Designing a minibinder against a Pseudoalteromonas sulphotransferase

A serine stands out at this binding site, set on a helix among nonpolar and aromatic side chains, where it hydrogen-bonds to the binder's backbone. It belongs to the target, a sulphotransferase Stf0 domain-containing protein from Pseudoalteromonas.

Target sequence: MFSGQIERFVILSAPRSGSNMLCTMLQSHPDILCHHEIFNPKGVFYALSLRGGEFSVANDIRHRDAQPLSCLERIWQLDLGHKAVGFKMTHCQNQTVFSRLLHDSSIKKIILERRNQLKVHVSKLIAEQSGVWEDYGVSPPQARCQVKVDIQQLQTDIALNKSYYQHIRDTLHSSGQEWCEVEYEAIKTSSQQRIVLEFLNMSNAPLIAQSRKQTPRDLREVIANYQELLCCDEPALRSQLTSLEG

Starting binder: MDIDEILKRLKITITFDGDKVELIAEDKELRKKLEEEMADKLKSSGSNKFTVDASNLFVILQFISDILKQR

A model of the two together, with the target as the first chain:
């Protein structure tokens, strides 16, 4: 009967964890259509190559929000000749869709996590100060831009992200689903890419990122109170402060 | 609505005590709904205070976000 079923997938990640990079890498595969945040309150963010005309980011927010599951079904049906269709979703976007995605085992889940949560937090602070939330070949985040890290705010962000990933993994585990783990720090390695493509039943191919990292490798360049944090009695924080990885 | 907007709009303060989170919620209707529907994930510790295991923080904040979207 049907021999060419479309793989359906979703990338679940906390903000600032490299999901735009992963989306653009997957979209570079000839058989994969990978949108960005379809259920973002501010817009319907289709794949970069499709934006414009009938794929306008600003269109249909009201209709999508009134009928989110119908929107989800339309996304799956608009494969445009690809063998896999997916999108990314972060916390607190659409709870009805999020719940449906987590409990529908026919939709493959890719969990993208960035281990260096200090860099996640710093990336957020830089974006808030500059107003630049995505970088697709524009100048890197301003290296001379100084941000101050509030430890309590950092702890809140880390706890929220940890709680989010725990919830997803517990839900998938309790429902007997298998999922794919992607580590941001390894995202460009051939082994990580091969694992993702095998999970999606896609042929191996080089994946090309279109977005850039927005956090410098050396955090001394951007954290105004770096020394204050270094003297804090938190070994994990000290390790993340001095790490050039991530 | 992102988490920072939710916290600001509902005047929610979050502080840490080890693996526990103290959530201060000024909105009376929100406090009532948290007590009624999320009792298994939080404990009242004062007239406007709740204690939450950090592992439940996302689920609590998502519940709060849903309440705001329905207003």
């Amino acid at each position: 009967m049907f021999s060419g079923q479309i793989e359906r997938f979703v990338i679940l990640s906390a903000p600032r964890s490299g999901s735009n990079m992963l989306c653009t890498m997957l979209q570079s595969h000839p058989d994969i259509l990978c949108h960005h945040e379809i259920f973002n309150p501010k817009g319907v963010f289709y794949a970069l190559s499709l934006r414009g005309g009938e794929f306008s980011v600003a269109n249909d927010i009201r209709h999508r929000d009134a009928q989110p599951l119908s929107c989800l079904e339309r996304i799956w049906q608009l494969d445009l000749g690809h063998k896999a269709v997916g999108f990314k979703m972060t916390h607190c976007q659409n709870q009805t869709v999020f719940s449906r995605l987590l409990h529908d085992s026919s939709i493959k889940k890719i969990i993208l996590e960035r281990r260096n949560q200090l860099k996640v937090h710093v990336s957020k602070l830089i974006a808030e100060q500059s107003g630049v939330w995505e970088d697709y070949g524009v100048s890197p985040p301003q290296a001379r831009c100084q941000v101050k890290v509030d430890i309590q705010q950092l702890q809140t962000d880390i706890a929220l992200n940890k709680s989010y990933y725990q919830h997803i993994r517990d839900t998938l585990h309790s429902s007997g689903q298998e999922w794919c783990e992607v580590e941001y720090e390894a995202i460009k390695t051939s082994s990580q890419q091969r694992i993702v493509l095998e999970f999606l039943n896609m042929s191996n191919a080089p994946l090309i990122a279109q977005s850039r990292k927005q956090t410098p490798r050396d955090l001394r360049e951007v954290i105004a109170n770096y020394q204050e944090l270094l003297c804090c009695d938190e070994p994990a924080l000290r390790s993340q402060l001095t790490s050039l990885e991530g | 609505m992102d988490i920072d907007e939710i916290l600001k709009r509902l005047k929610i303060t979050i502080t840490f005590d080890g693996d526990k989170v103290e959530l201060i919620a000024e909105d009376k209707e929100l406090r009532k709904k948290l007590e009624e529907e999320m009792a298994d994930k939080l404990k009242s510790s004062g007239s406007n205070k709740f204690t939450v295991d950090a592992s439940n923080l996302f689920v609590i904040l998502q519940f709060i976000s849903d309440i705001l979207k329905q207003r």

That serine is Ser163, and its partners are Ser55, Leu57 and Phe58 in the binder's third helix. The binder's first helix and first strand also meet the target. All mutations are in the 71-residue binder, and residues numbered above 71 are the target's.

Each mutant is made from the baseline, the best design so far, and compared with it. Every gain, loss or lack of effect, like every structure, is estimated by computation rather than measured.

1. Problem: What happens on changing isoleucine 3 to phenylalanine in helix 1 and valine 59 to tyrosine in helix 3? Solution: The pair is predicted to weaken binding greatly and is dropped. Ile3 originally rests on the target's Leu160 and Val59 on its His167, but the mutant cannot be placed reliably. The rings may be too bulky, though neither is tested alone.

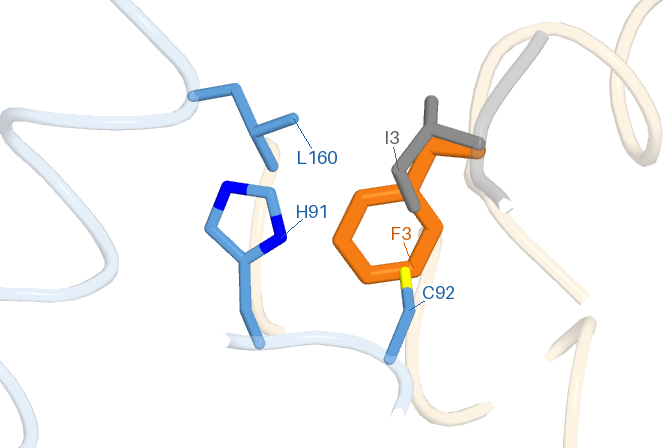
Isoleucine 3 to phenylalanine, with the old side chain gray, the new one orange, and target His91, Cys92 and Leu160 blue. These views use one predicted model apiece and draw its polar contacts as dashes; a bond that most other predictions lack is treated as absent in the text.

2. Problem: What does leucine 61 to phenylalanine do in helix 3? Solution: This mutant is a better predicted binder and becomes the baseline. Both side chains only graze the target's Leu160. Nearby, binder Gln62 gains a hydrogen bond to Gln95, while Asp66 stops packing against it. The larger ring may help indirectly, by adjusting how the helix sits.

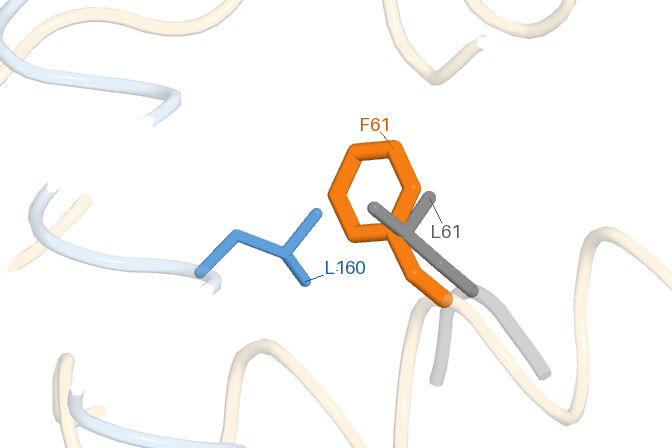
Leucine 61 to phenylalanine beside target Leu160.

3. Problem: How does the binder fare with aspartate 2 to asparagine, in a loop, and threonine 13 to lysine, in strand 1? Solution: Predicted binding is about the same, so the baseline stays. Neutral Asn2 gives up a salt bridge to the target's Lys124 but also removes a negative charge near Glu128, and these effects may cancel. Position 13 has no lasting target contact in either form.

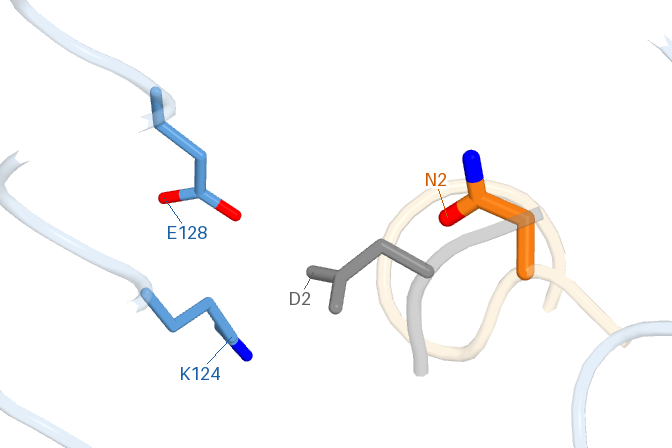
Aspartate 2 to asparagine with target Lys124 and Glu128.

4. Problem: What follows from arginine 9 to serine in helix 1 and lysine 20 to asparagine in strand 2? Solution: The mutant underperforms badly in silico and is discarded. Neither original residue holds a contact with the target, nor does Ser9. The binder now sits differently, with Asn20 brushing the target's Gln95, but the local contacts do not explain why.

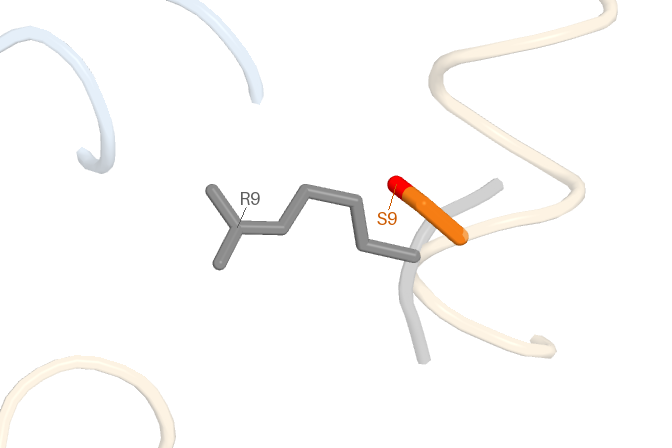
Arginine 9 to serine, with the old binder overlaid on the new pose and no target residue close enough to draw.

5. Problem: What is the effect of leucine 30 to valine in helix 2? Solution: This mutant is expected to be a much weaker binder and is not kept. Neither residue engages the target, yet the binder shifts, losing Leu57's packing on Leu160 and Gln62's hydrogen bond to Gln95. Valine is shorter and less suited to helices, so it may disturb the fold behind the interface.

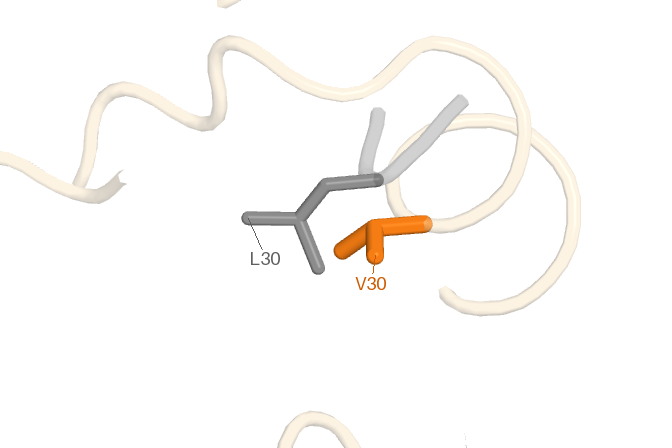
Leucine 30 to valine, with no target residue near enough to show.

6. Problem: How does phenylalanine 58 to isoleucine, in helix 3, compare with the baseline? Solution: It is a far poorer predicted binder, so Phe58 stays. The ring lies against the target's His91, Phe98, Leu160, Ser163, Tyr164 and His167. Isoleucine keeps the backbone hydrogen bond to Ser163 but no longer reaches Phe98 or Leu160. The binder shifts: Ala54 gains a backbone bond to Ser163, Ser55 meets Gln166, and Ile14 loses its backbone bond to Gln152. This aromatic pocket probably needs a broad ring to fill it.

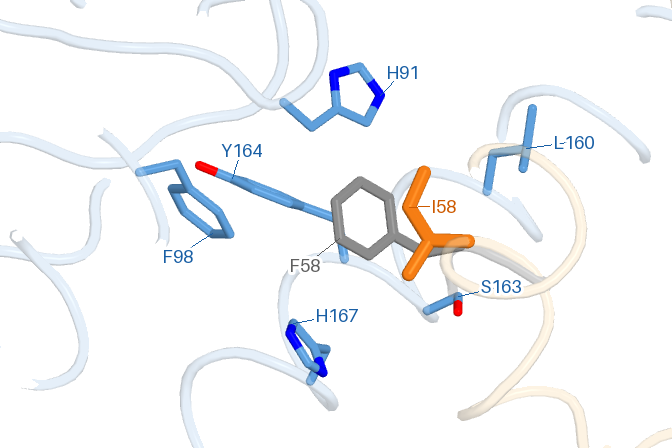
Phenylalanine 58 to isoleucine among target His91, Phe98, Leu160, Ser163, Tyr164 and His167.

7. Problem: What comes of leucine 57 to glutamate in helix 3? Solution: The mutation is predicted to weaken binding sharply and is rejected. Leu57 covers the target's Ala159 and Leu160 while its backbone bonds to Ser163. With glutamate, no dependable binding arrangement emerges, plausibly because burying a charge against nonpolar side chains is costly.

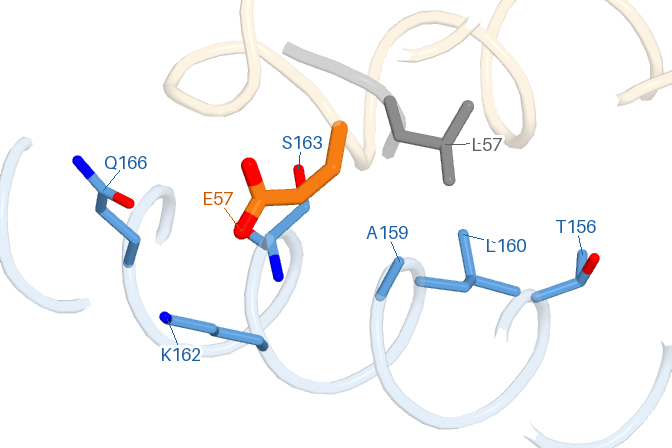
Leucine 57 to glutamate, overlaid on the earlier pose, with target Thr156, Ala159, Leu160, Lys162, Ser163 and Gln166.

8. Problem: What happens with isoleucine 14 to valine in strand 1 and leucine 57 to alanine in helix 3? Solution: A much weaker binder is expected, and the baseline stands. Beforehand, Ile14's backbone bonds to the target's Gln152 and Leu57 covers Ala159 and Leu160. Afterward, the binder's placement is uncertain. Alanine may be too small for that nonpolar patch, although Val14 could share the blame.

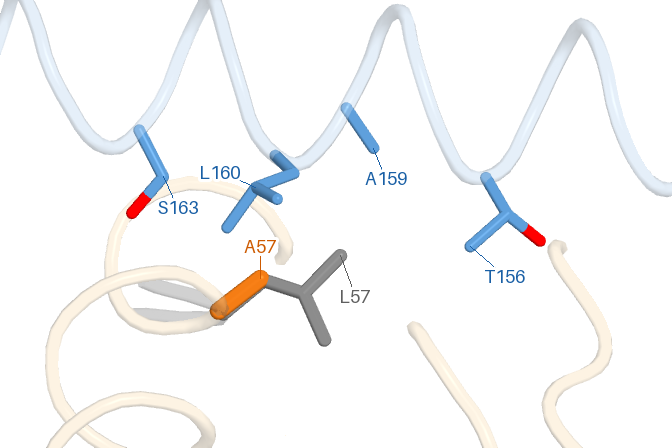
Leucine 57 to alanine facing target Thr156, Ala159, Leu160 and Ser163.

9. Problem: What do phenylalanine 58 to aspartate and phenylalanine 61 to tyrosine do together in helix 3? Solution: The mutant underperforms by a wide margin in silico, and neither mutation is kept. Phe58 fills the target's aromatic pocket and Phe61 skims Leu160, whereas the mutant has no trustworthy fit. A small, charged residue in the pocket is the likelier cause, but the effect of Tyr61 cannot be separated.

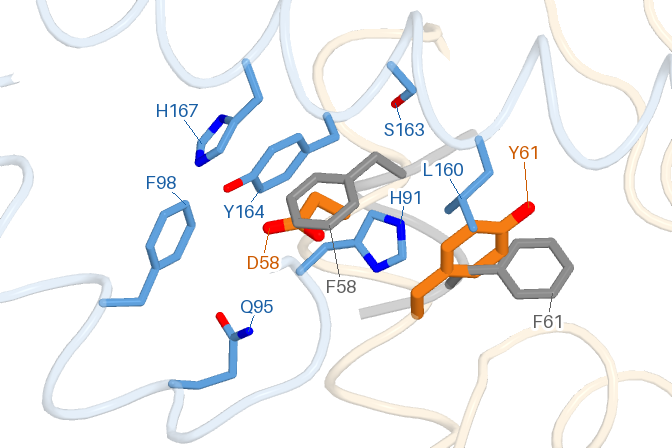
Phenylalanine 58 to aspartate and phenylalanine 61 to tyrosine, with target residues including His91, Phe98, Leu160 and Tyr164.

10. Problem: What results from isoleucine 14 to leucine in strand 1 and aspartate 66 to glutamate in helix 3? Solution: The pair is predicted to strengthen binding, and both enter the baseline. Position 14 trades its backbone bond to the target's Gln152 for light contact with Thr156. Where Asp66 only brushes Gln95, Glu66 packs against it and forms a hydrogen bond. Binder Gln62 loses its own bond to Gln95, and Leu57 its packing on Leu160. Glutamate's longer reach may help, but neither mutation is isolated.

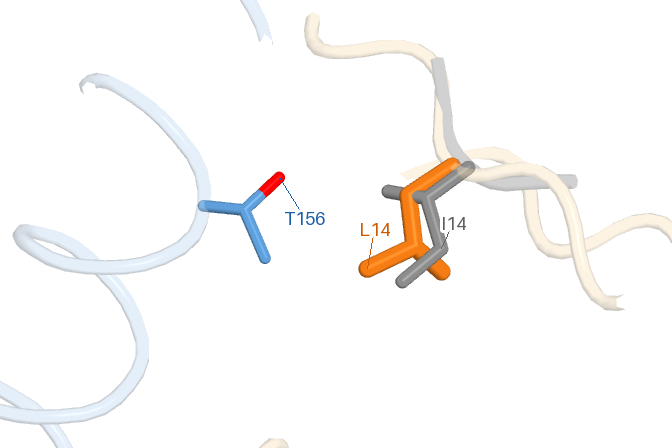
Isoleucine 14 to leucine beside target Thr156.

11. Problem: How does the loop mutation aspartate 2 to asparagine fare with isoleucine 24 to threonine in strand 2? Solution: The mutant roughly matches the baseline in silico and is not adopted. Asn2 loses the salt bridge to the target's Lys124 and grazes Glu128 without a repelling charge, again suggesting an even trade. Neither Ile24 nor Thr24 keeps contact with the target.

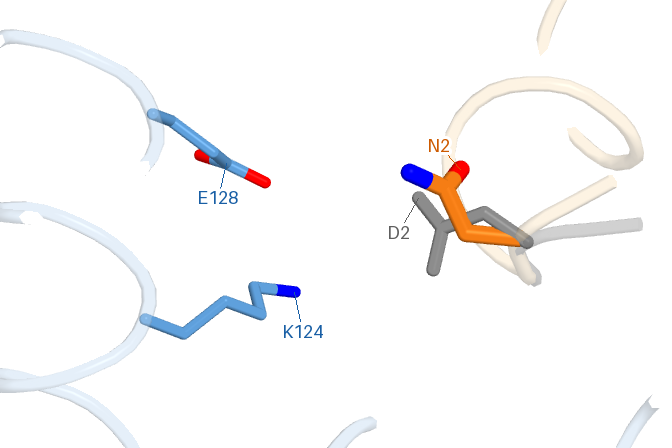
Aspartate 2 to asparagine near target Lys124 and Glu128.

12. Problem: What follows from aspartate 4 to glutamate in helix 1 and glutamine 70 to alanine in helix 3? Solution: This mutant outperforms the baseline in silico and replaces it. Asp4 pairs with the target's Lys124 but lies near the acidic Glu128 and Asp157. Glu4 leaves Lys124 and Glu128 to rest on Gln153, still near Asp157. Position 70 makes no lasting contact either way. Elsewhere, binder Gln62 moves from Gln95 to Cys92, Asp2 loses its salt bridge, and Glu66 loses its hydrogen bond. New packing and less repulsion may outweigh these losses, though helix-friendly Ala70 could also contribute.

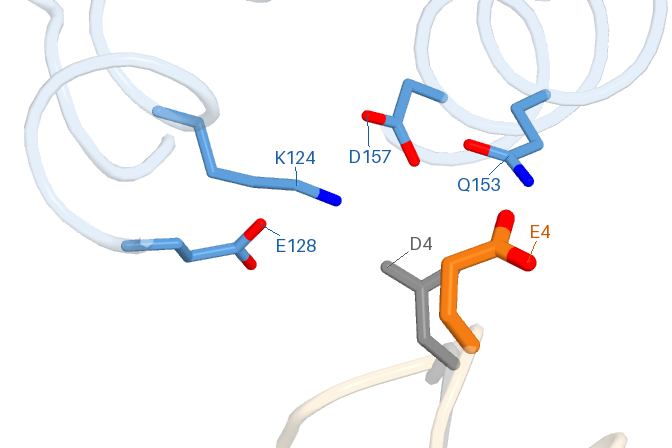
Aspartate 4 to glutamate with target Lys124, Glu128, Gln153 and Asp157.

13. Problem: What happens when aspartate 2 to asparagine accompanies isoleucine 3 to proline, where helix 1 begins? Solution: The mutant is a poorer predicted binder and is set aside. Ile3 lies against the target's Thr156 and Leu160, while Pro3 keeps only Leu160. Position 2, previously free, now skims Glu128. Binder Glu4 pairs with Lys124 but nears Glu128, Phe61 settles on Leu160, and Gln62 leaves Cys92. The lost Thr156 contact may matter.

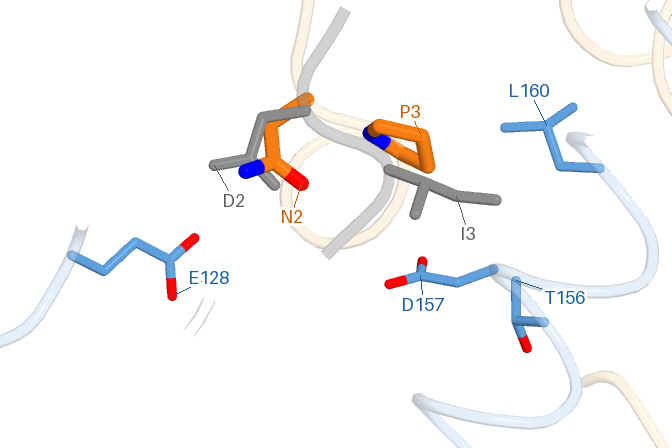
Isoleucine 3 to proline and aspartate 2 to asparagine, with target Glu128, Thr156, Asp157 and Leu160.

14. Problem: What does isoleucine 3 to proline do alone? Solution: It is predicted to weaken binding, so Ile3 stays. Pro3 contacts the target's Cys92 and Leu160 but misses Thr156. Binder Asp2 regains its salt bridge to Lys124 and Phe61 presses on Leu160, without making up the difference. Proline alone is thus enough for a loss, perhaps through its shorter reach or rigid backbone.

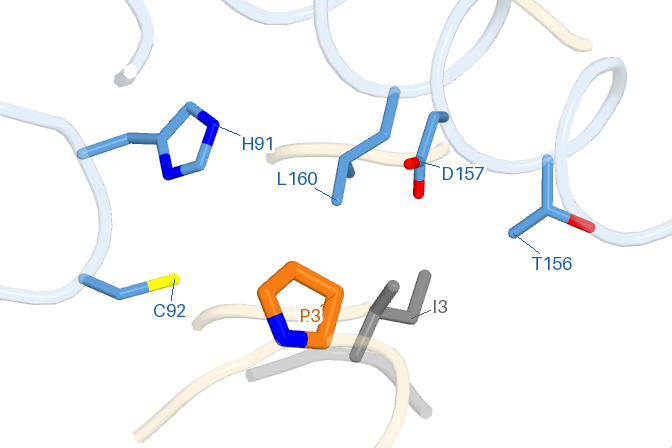
Isoleucine 3 to proline among target His91, Cys92, Thr156, Asp157 and Leu160.

15. Problem: What comes of glutamate 4 to methionine in helix 1 and valine 59 to threonine in helix 3? Solution: The mutant is expected to be a weaker binder, and the baseline holds. Met4 keeps the target's Gln153, adds Thr156 and removes the charge near Asp157, but Thr59 only grazes His167, where valine packs. Binder Asp2 regains Lys124, and Gln62 leaves Cys92 for packing and a backbone hydrogen bond with Gln95. Replacing valine's methyl with a hydroxyl may be the cost, though Met4 cannot be cleared.

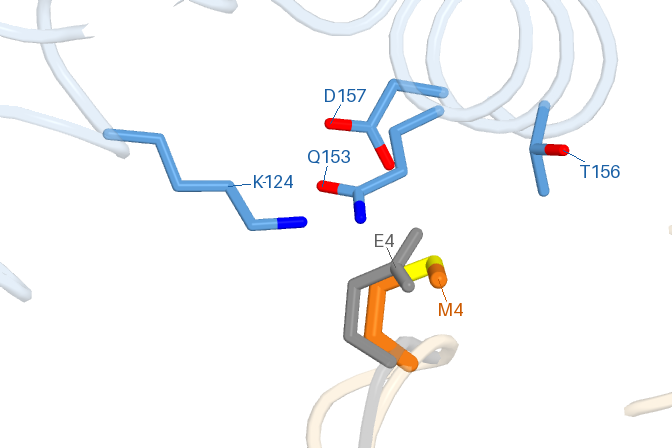
Glutamate 4 to methionine with target Lys124, Gln153, Thr156 and Asp157.

16. Problem: How does isoleucine 3 to proline fare alongside isoleucine 12 to valine in strand 1? Solution: The pair underperforms in silico and is dropped. Position 12 has no stable target contact in either form, and Pro3 again keeps Leu160 but loses Thr156. Binder Asp2 regains Lys124, Glu4 moves away from Asp157, Phe61 meets Cys92 and Leu160, and Gln62 leaves Cys92. Given its effect alone, proline is the likely cause.

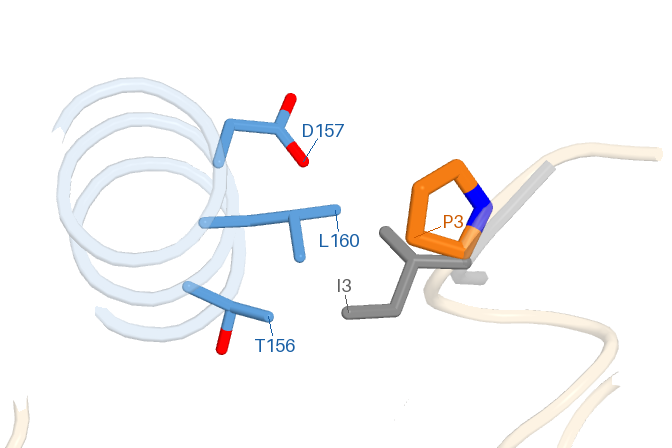
Isoleucine 3 to proline beside target Thr156, Asp157 and Leu160.

The best design overall is mutant 12, a far better predicted binder than the start, with a confidently modelled interface. It carries aspartate 4 to glutamate, isoleucine 14 to leucine, leucine 61 to phenylalanine, aspartate 66 to glutamate and glutamine 70 to alanine.

Final binder: MDIEEILKRLKITLTFDGDKVELIAEDKELRKKLEEEMADKLKSSGSNKFTVDASNLFVIFQFISEILKAR

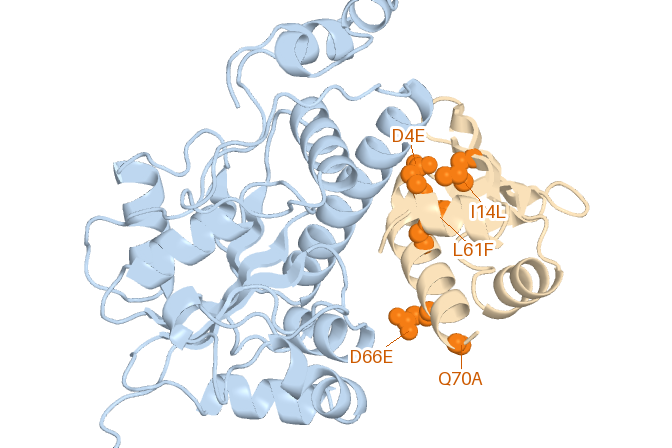
The whole final complex, with the target pale blue, the binder pale orange and side chains that differ from the start as orange spheres.

The predictions favor a nonpolar interface around the target's Ser163, which bonds to the backbone of binder residues 55, 57 and 58. They prefer phenylalanine at 58 for the aromatic pocket, leucine at 57 over Ala159, and isoleucine at 3 across Thr156 and Leu160. Valine at 59 appears to suit His167, though it is never varied alone. Binder Phe16, which is untested, covers Gln155, Thr156 and Ala159. At the edges, phenylalanine is favored at 61, as are glutamates at 4 and 66 with their partner mutations, while salt bridges to the target's Lys124 appear dispensable.

The predictions argue against charged or smaller side chains at 57 and 58, proline at 3, and aromatic rings at 3 and 59 together. They also call for care away from the interface, where a change as modest as leucine 30 to valine can shift the whole binder.